# A nanobody on the helices and loops of VapC

The surface this nanobody covered on VapC, a bacterial ribonuclease, was a patch of neighboring helices bordered by loops, with hydrophobic side chains lying among polar and charged ones. Structures and binding effects alike were computed, and none was tested by experiment.

The target: MIVDCFIDTNVLVYAISGAPDEAEKARQAREIVARRKFGTSGQVLQEFFVVATRKIRRGISVEQALQIIDEFDDLPCVPTDAQLVREGILASQRFNISYWDGAILAAAEKLRAPILYTEDLSHDKMYGSVRVVNPFKAH

The starting nanobody: EVQLVESGGGLVQTGGSLRLSCTASGSDTSFNLMGWYRQVPGTQYELVAGISDDDSAGYEDSVKGRFTISRDNAKNTLYLQMNSLKPEDTGMYYCAGFRYSRMKTSWGQGTQVTVSS

In silico complex, binder last:
């Protein structure tokens, strides 16, 4: 199981955006997703469903969300079990970040992903063995 | 395999109008999102108007009220009505389509729009 990266929820949400004011982020997200060498977790897919169908202005249908999740069925997805929850809690305490960000980092480390793409943590910083990259920053 | 072909570009004076068309052909002509992009050479593409498969449309701020995106599913054709054209609207205009199932964008070849003073 070889992945180039792990993606956060917002990368997948931007990849499906048709809004002109999000067009550059959508383009950048689509480049990552189109390589099909990324990992996710149960948390990322759950958050994607909620955001994509309920929170964004031009959301997608439930049927479309299921289609998208099924599209990535052949890529690694870390299930949420008690061990992952514990590792997420420990990451959140070690790095002084939210539980949810800690759980994303723990999942990325479980897949041995060298990069986590996200907007939410410090760009270009190592969190343990994972380098966080905001794909939407210039350069 | 799908092909997108744009037409309707040309030279027009400031204040004029043009209607761009983009016809999809090939084995799968359906898209979840379609849009019109424009480019000044050597720069990134700018999405000026987008439309989803439920016909919800969005516009870049500088074209709101002047441009209208629409489509005719029976003809597999996407349109951009451009009114009150300004020299700043000059550029190469591209049709693009995106499918969730592939997470990949299909692009047309482009059509030139030139707005003279």

Residues are numbered sequentially along each chain, not by an antibody scheme. Every trial made its substitutions on the running best, initially the starting nanobody.

## CDR1 and CDR3 against the target

The first trial changed asparagine 32 to methionine and tyrosine 100 to asparagine, and the predicted effect on VapC binding was very unfavorable. The binder's Tyr100 had rested against the target's Ile16, Ile60, Gln64 and Ile68, while Asn32 only grazed Gln64. The variant had no reliable pose. Losing the ring was the likelier cause, although the pair could not be separated.

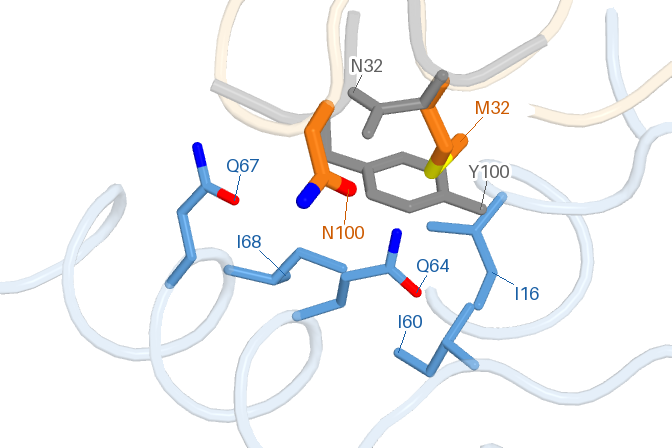
Tyrosine 100 to asparagine and asparagine 32 to methionine, laid onto the earlier pose, with old side chains gray, new ones orange and target residues, including Ile16 and Gln64, blue. Throughout, dashed lines are the polar contacts of just the one model drawn; the text follows the consensus of the predictions, so the two can differ.

Binding-wise, the phenylalanine 98 to glutamine variant was predicted to be severely impaired. In CDR3, Phe98 had lain against the target's Ala15 and Arg30, and without it no dependable complex emerged. A flexible amide was probably a poor replacement for a flat, hydrophobic face.

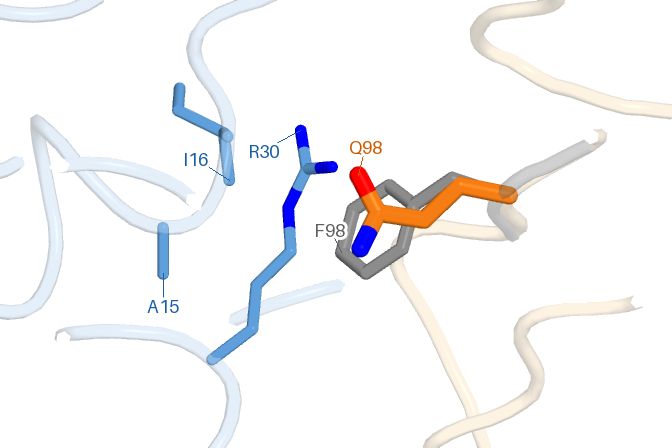
Phenylalanine 98 to glutamine, laid onto the earlier pose, near target Ala15, Ile16 and Arg30.

Compared with the running best, the binder carrying leucine 33 to serine showed a large loss of predicted affinity. This CDR1 leucine had covered the target's Gly18, which serine only brushed, along with Arg30. The binder's Leu47 lost target Pro20, and its Asp53 lost a hydrogen bond to Gln64. New contacts, from binder Tyr37 to Arg27 and from Tyr100 to the Ile16 backbone, evidently did not compensate.

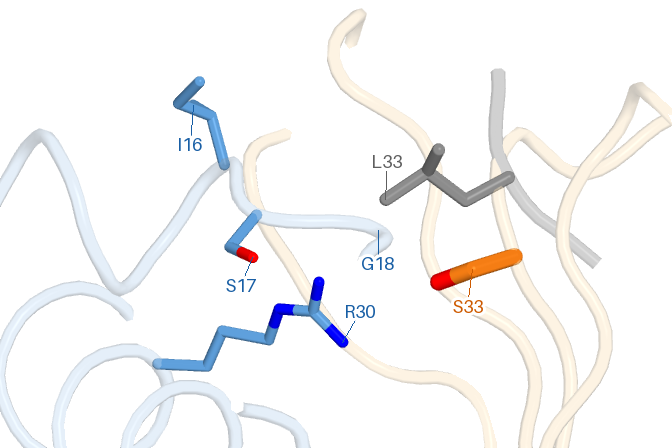
Leucine 33 to serine, beside target Gly18 and Arg30.

Changing leucine 33 to phenylalanine was unfavorable in the model, though less so. The ring still covered Gly18, and the binder gained a hydrogen bond from Ser52 to target Arg58 and a contact from Trp107 to Arg27. These contacts did not explain the loss; leucine's shape may simply have fitted better.

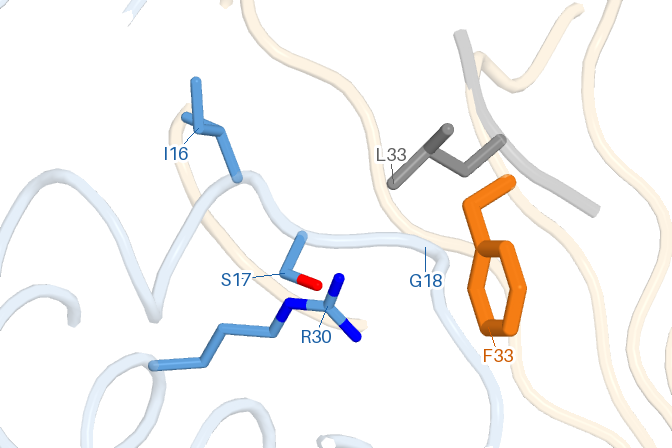
Leucine 33 to phenylalanine, beside target Ser17 and Gly18.

For tyrosine 100 to threonine, modelled binding was badly impaired, and the nanobody could not be placed with confidence. This lone substitution showed that the position mattered in its own right. Threonine was presumably too short to span the target's isoleucines.

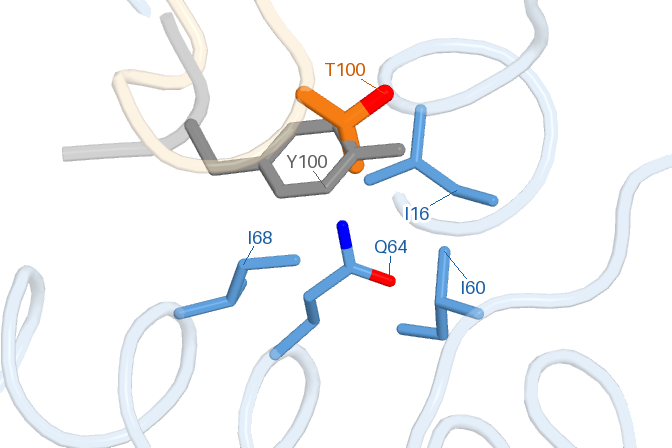
Tyrosine 100 to threonine, with target Ile16, Ile60, Gln64 and Ile68.

Relative to the running best, asparagine 32 to serine with tyrosine 100 to tryptophan brought a steep fall in predicted affinity. Again there was no trustworthy pose. The larger ring may not have fitted tyrosine's site, but the change at position 32 left that uncertain.

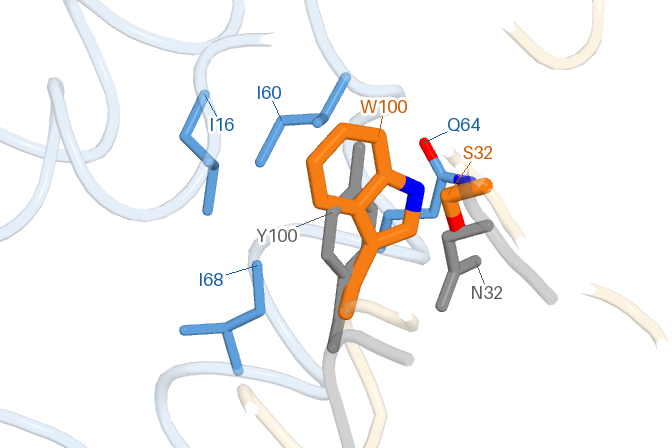
Tyrosine 100 to tryptophan and asparagine 32 to serine, near target Ile16, Ile60, Gln64 and Ile68.

Threonine 105 to valine was computed to be unfavorable for binding. This CDR3 position made only glancing contact with the target's Arg30, before and after. The swap replaced a hydroxyl with a methyl, but the contacts offered no reason for the decline.

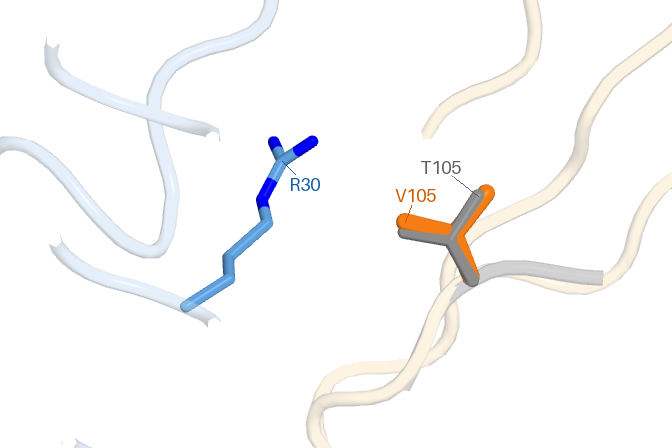
Threonine 105 to valine, beside target Arg30.

Predicted binding of the phenylalanine 98 to methionine variant was heavily impaired, with no credible pose to replace the one in which the ring met Ala15 and Arg30. Since glutamine had fared similarly, hydrophobicity alone seemed insufficient, and the ring's rigid shape probably mattered.

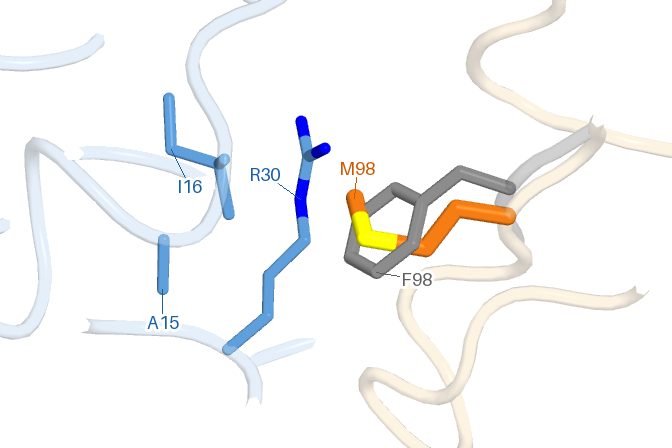
Phenylalanine 98 to methionine, near target Ala15, Ile16 and Arg30.

Against the running best, the binder carrying arginine 102 to glutamine showed a gain in predicted affinity. Despite their opposite charges, the binder's Arg102 had hardly met the target's Glu71. Gln102 formed a hydrogen bond to Glu71 through its own backbone, suggesting that CDR3 had settled more favorably. This became the running best.

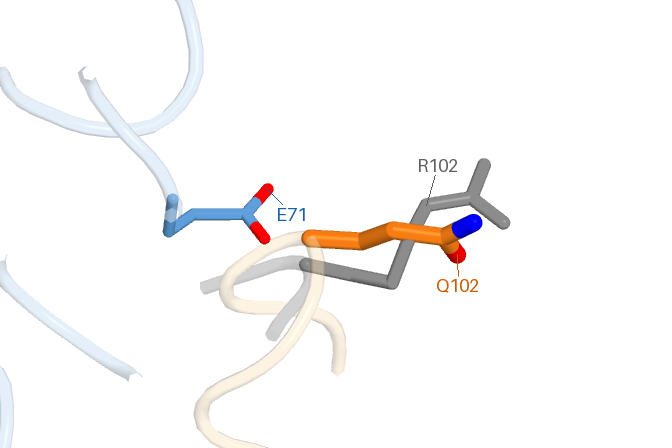
Arginine 102 to glutamine, beside target Glu71.

## CDR2 and the target's loops

Serine 56 to aspartate together with glycine 58 to aspartate was favorable for predicted binding. The old residues had only skimmed the target's Arg58 and Pro20, respectively. Now the binder's Asp56 lay against Arg58 and formed a salt bridge with it, while its Asp58 rested on Pro20 and bridged to both Arg57 and Arg58. Charge pairing was the likely benefit, though neither substitution could be credited alone. Both were carried forward.

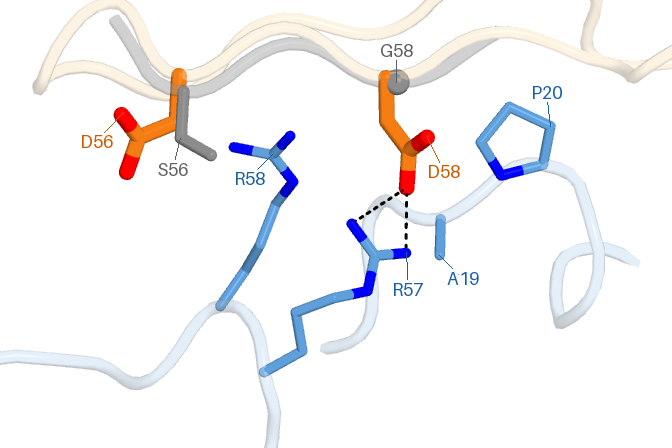
Serine 56 and glycine 58 to aspartate, facing target Pro20, Arg57 and Arg58.

In binding terms, the tyrosine 59 to phenylalanine variant was predicted to be essentially unchanged. Either ring only brushed the target's Pro20, so the hydroxyl apparently contributed little. Tyr59 stayed.

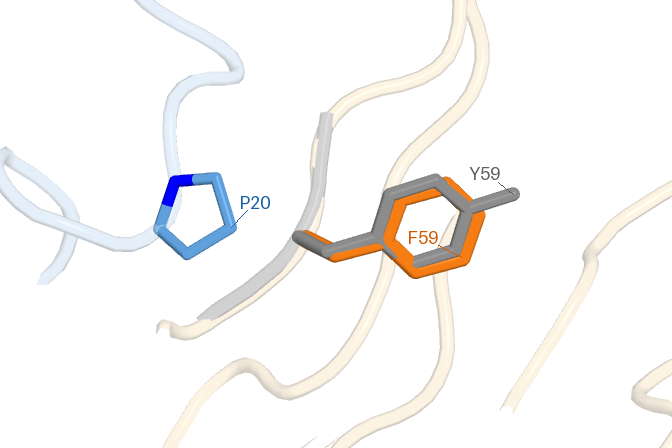
Tyrosine 59 to phenylalanine, near target Pro20.

Next to the running best, aspartate 58 to glutamate made no appreciable difference to expected affinity. The longer side chain kept Pro20 and the salt bridge to target Arg58, and also lay against Ala19 and Arg58. However, it lost the bridge to Arg57 and approached the like-charged Asp21. These effects may have cancelled, and aspartate was retained.

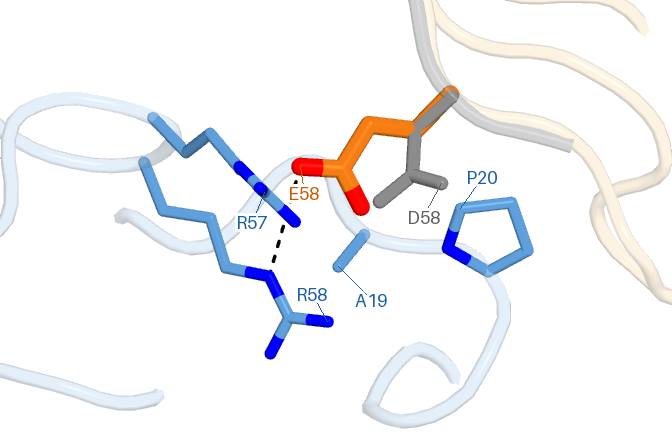
Aspartate 58 to glutamate, with target Ala19, Pro20, Arg57 and Arg58.

## Across the CDR3 and CDR2 contacts

Tyrosine 100 to lysine was strongly unfavorable in the prediction. Lysine kept Ile60 and hydrogen-bonded to the backbone of target Arg58 and Gly59, but gave up Ile16, Gln64 and Ile68. The pose shifted: the binder's Phe98 picked up Ile16, while its Asp53 and Gln102 lost their hydrogen bonds to Gln64 and Glu71. The new polar contacts apparently could not replace the ring's packing.

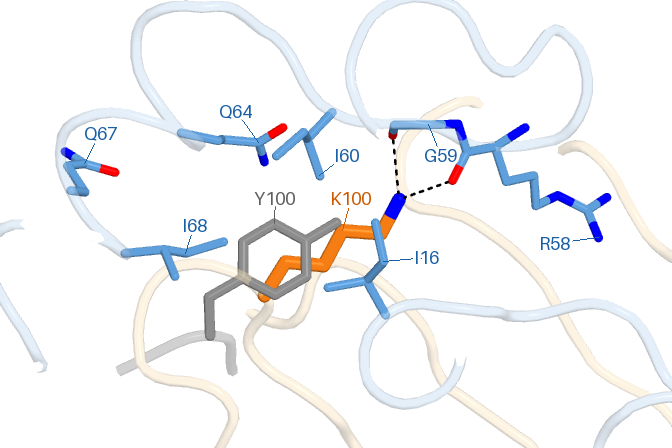
Tyrosine 100 to lysine, with target Ile16, Arg58, Gly59, Ile60 and Ile68.

With glycine 50 to arginine and aspartate 58 to alanine, computed binding was greatly impaired, and no convincing pose remained. The binder's Gly50 had sat lightly against target Gly18, where arginine may have been too bulky. Alanine also removed the charge that paired with the target's arginines. Either substitution, or both, could have been responsible.

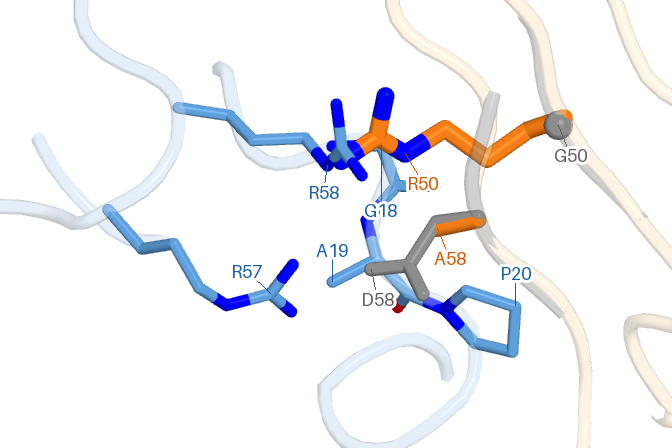
Aspartate 58 to alanine and glycine 50 to arginine, laid onto the earlier pose, near target Gly18, Pro20, Arg57 and Arg58.

The binder carrying serine 101 to valine showed about the same predicted affinity as the running best. Both side chains only grazed the target's Gln67 and Glu71, which probably left added hydrophobicity little to act on. Serine was kept.

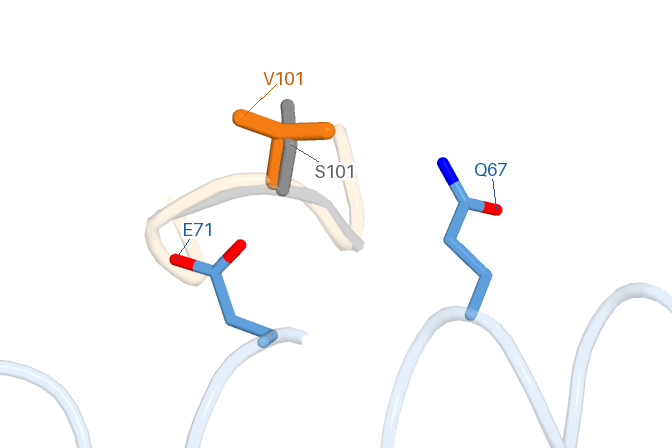
Serine 101 to valine, near target Gln67 and Glu71.

Serine 52 to asparagine had a favorable predicted effect on VapC binding. In CDR2, Ser52 had made no consistent contact, and Asn52 just reached the target's Arg58. So light a touch did not explain the gain, though the amide may have helped shape the loop. The variant became the running best.

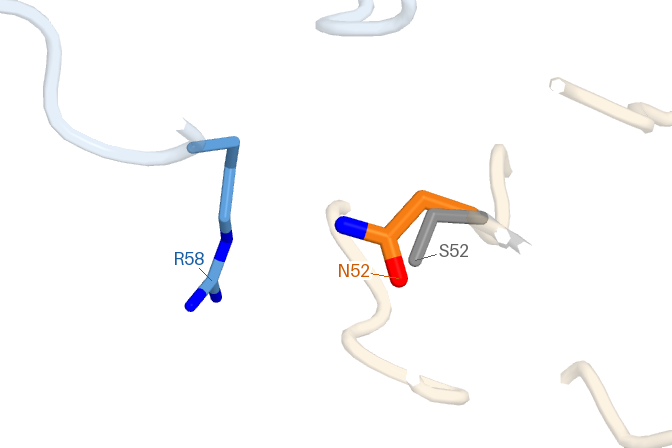
Serine 52 to asparagine, beside target Arg58.

Tried on this updated binder, tyrosine 100 to lysine again left modelled binding severely impaired. This time no reliable pose formed, so Asn52 had not made the tyrosine's hold on the isoleucines dispensable.

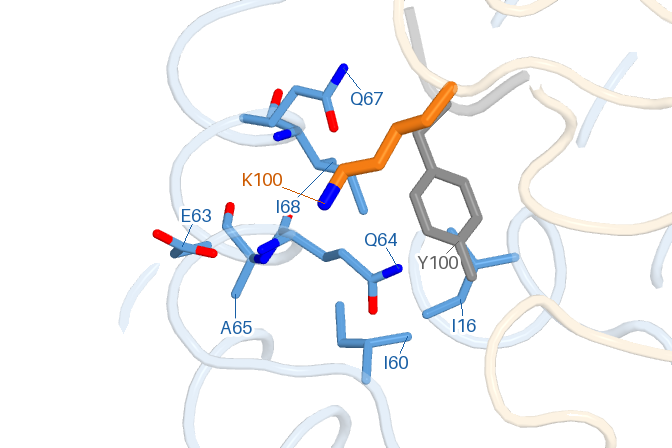
Tyrosine 100 to lysine, laid onto the earlier pose, near target Ile16, Ile60, Gln64 and Ile68.

In comparison to the running best, aspartate 56 to glutamate left predicted affinity roughly level. By now the binder's Asp56 rested against target Arg58 without a salt bridge. Glutamate kept that contact and restored the bridge, with no evident net benefit, so aspartate remained.

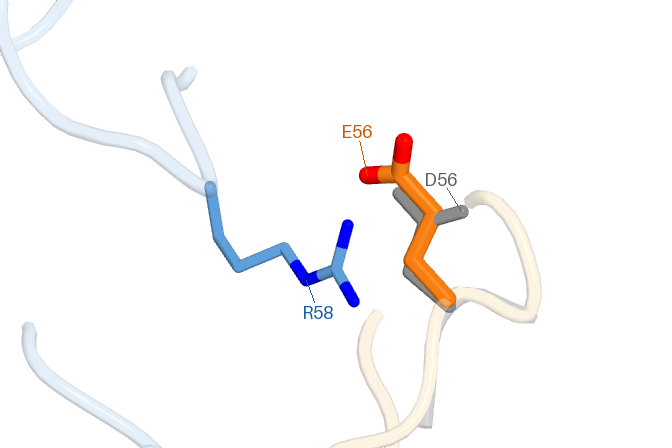
Aspartate 56 to glutamate, beside target Arg58.

## The whole interface

The best design carried Asn52, Asp56, Asp58 and Gln102. It had a confidently modelled interface and far better predicted binding than the starting nanobody.

Its sequence: EVQLVESGGGLVQTGGSLRLSCTASGSDTSFNLMGWYRQVPGTQYELVAGINDDDDADYEDSVKGRFTISRDNAKNTLYLQMNSLKPEDTGMYYCAGFRYSQMKTSWGQGTQVTVSS

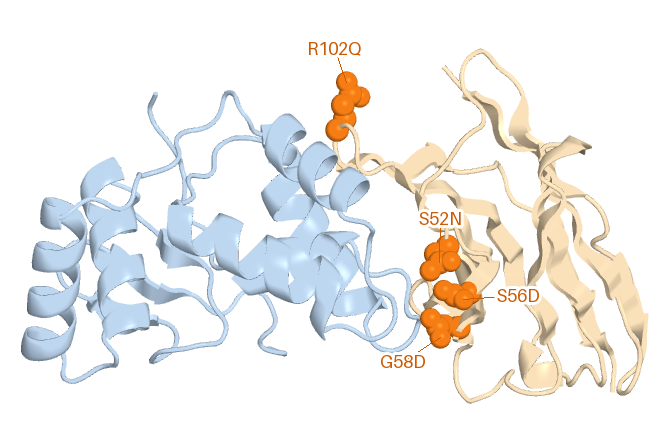
The final complex, with VapC pale blue, the nanobody pale orange and the side chains that differ from the start as orange spheres.

The predictions favored a closely fitted hydrophobic center: binder Tyr100 against the target's Ile16, Ile60, Gln64 and Ile68, Phe98 against Arg30, and Leu33 over Gly18. Other binder contacts were never tested by substitution: Met103 on Ile16, Val33, Ile68 and Phe72, Leu47 on Pro20 and Ala23, and hydrogen bonds from Asp53 to Gln64 and from the Ala57 backbone to Arg58.

Around that center, they favored acidic side chains at binder positions 56 and 58, facing the target's arginine loop, with aspartate and glutamate serving about equally. Asparagine was preferred to serine at 52 and glutamine to arginine at 102, while 59 and 101 tolerated the changes tried. The models argued against replacing the rings at 98 and 100, putting serine or phenylalanine at 33 or valine at 105, and combining arginine at 50 with alanine at 58.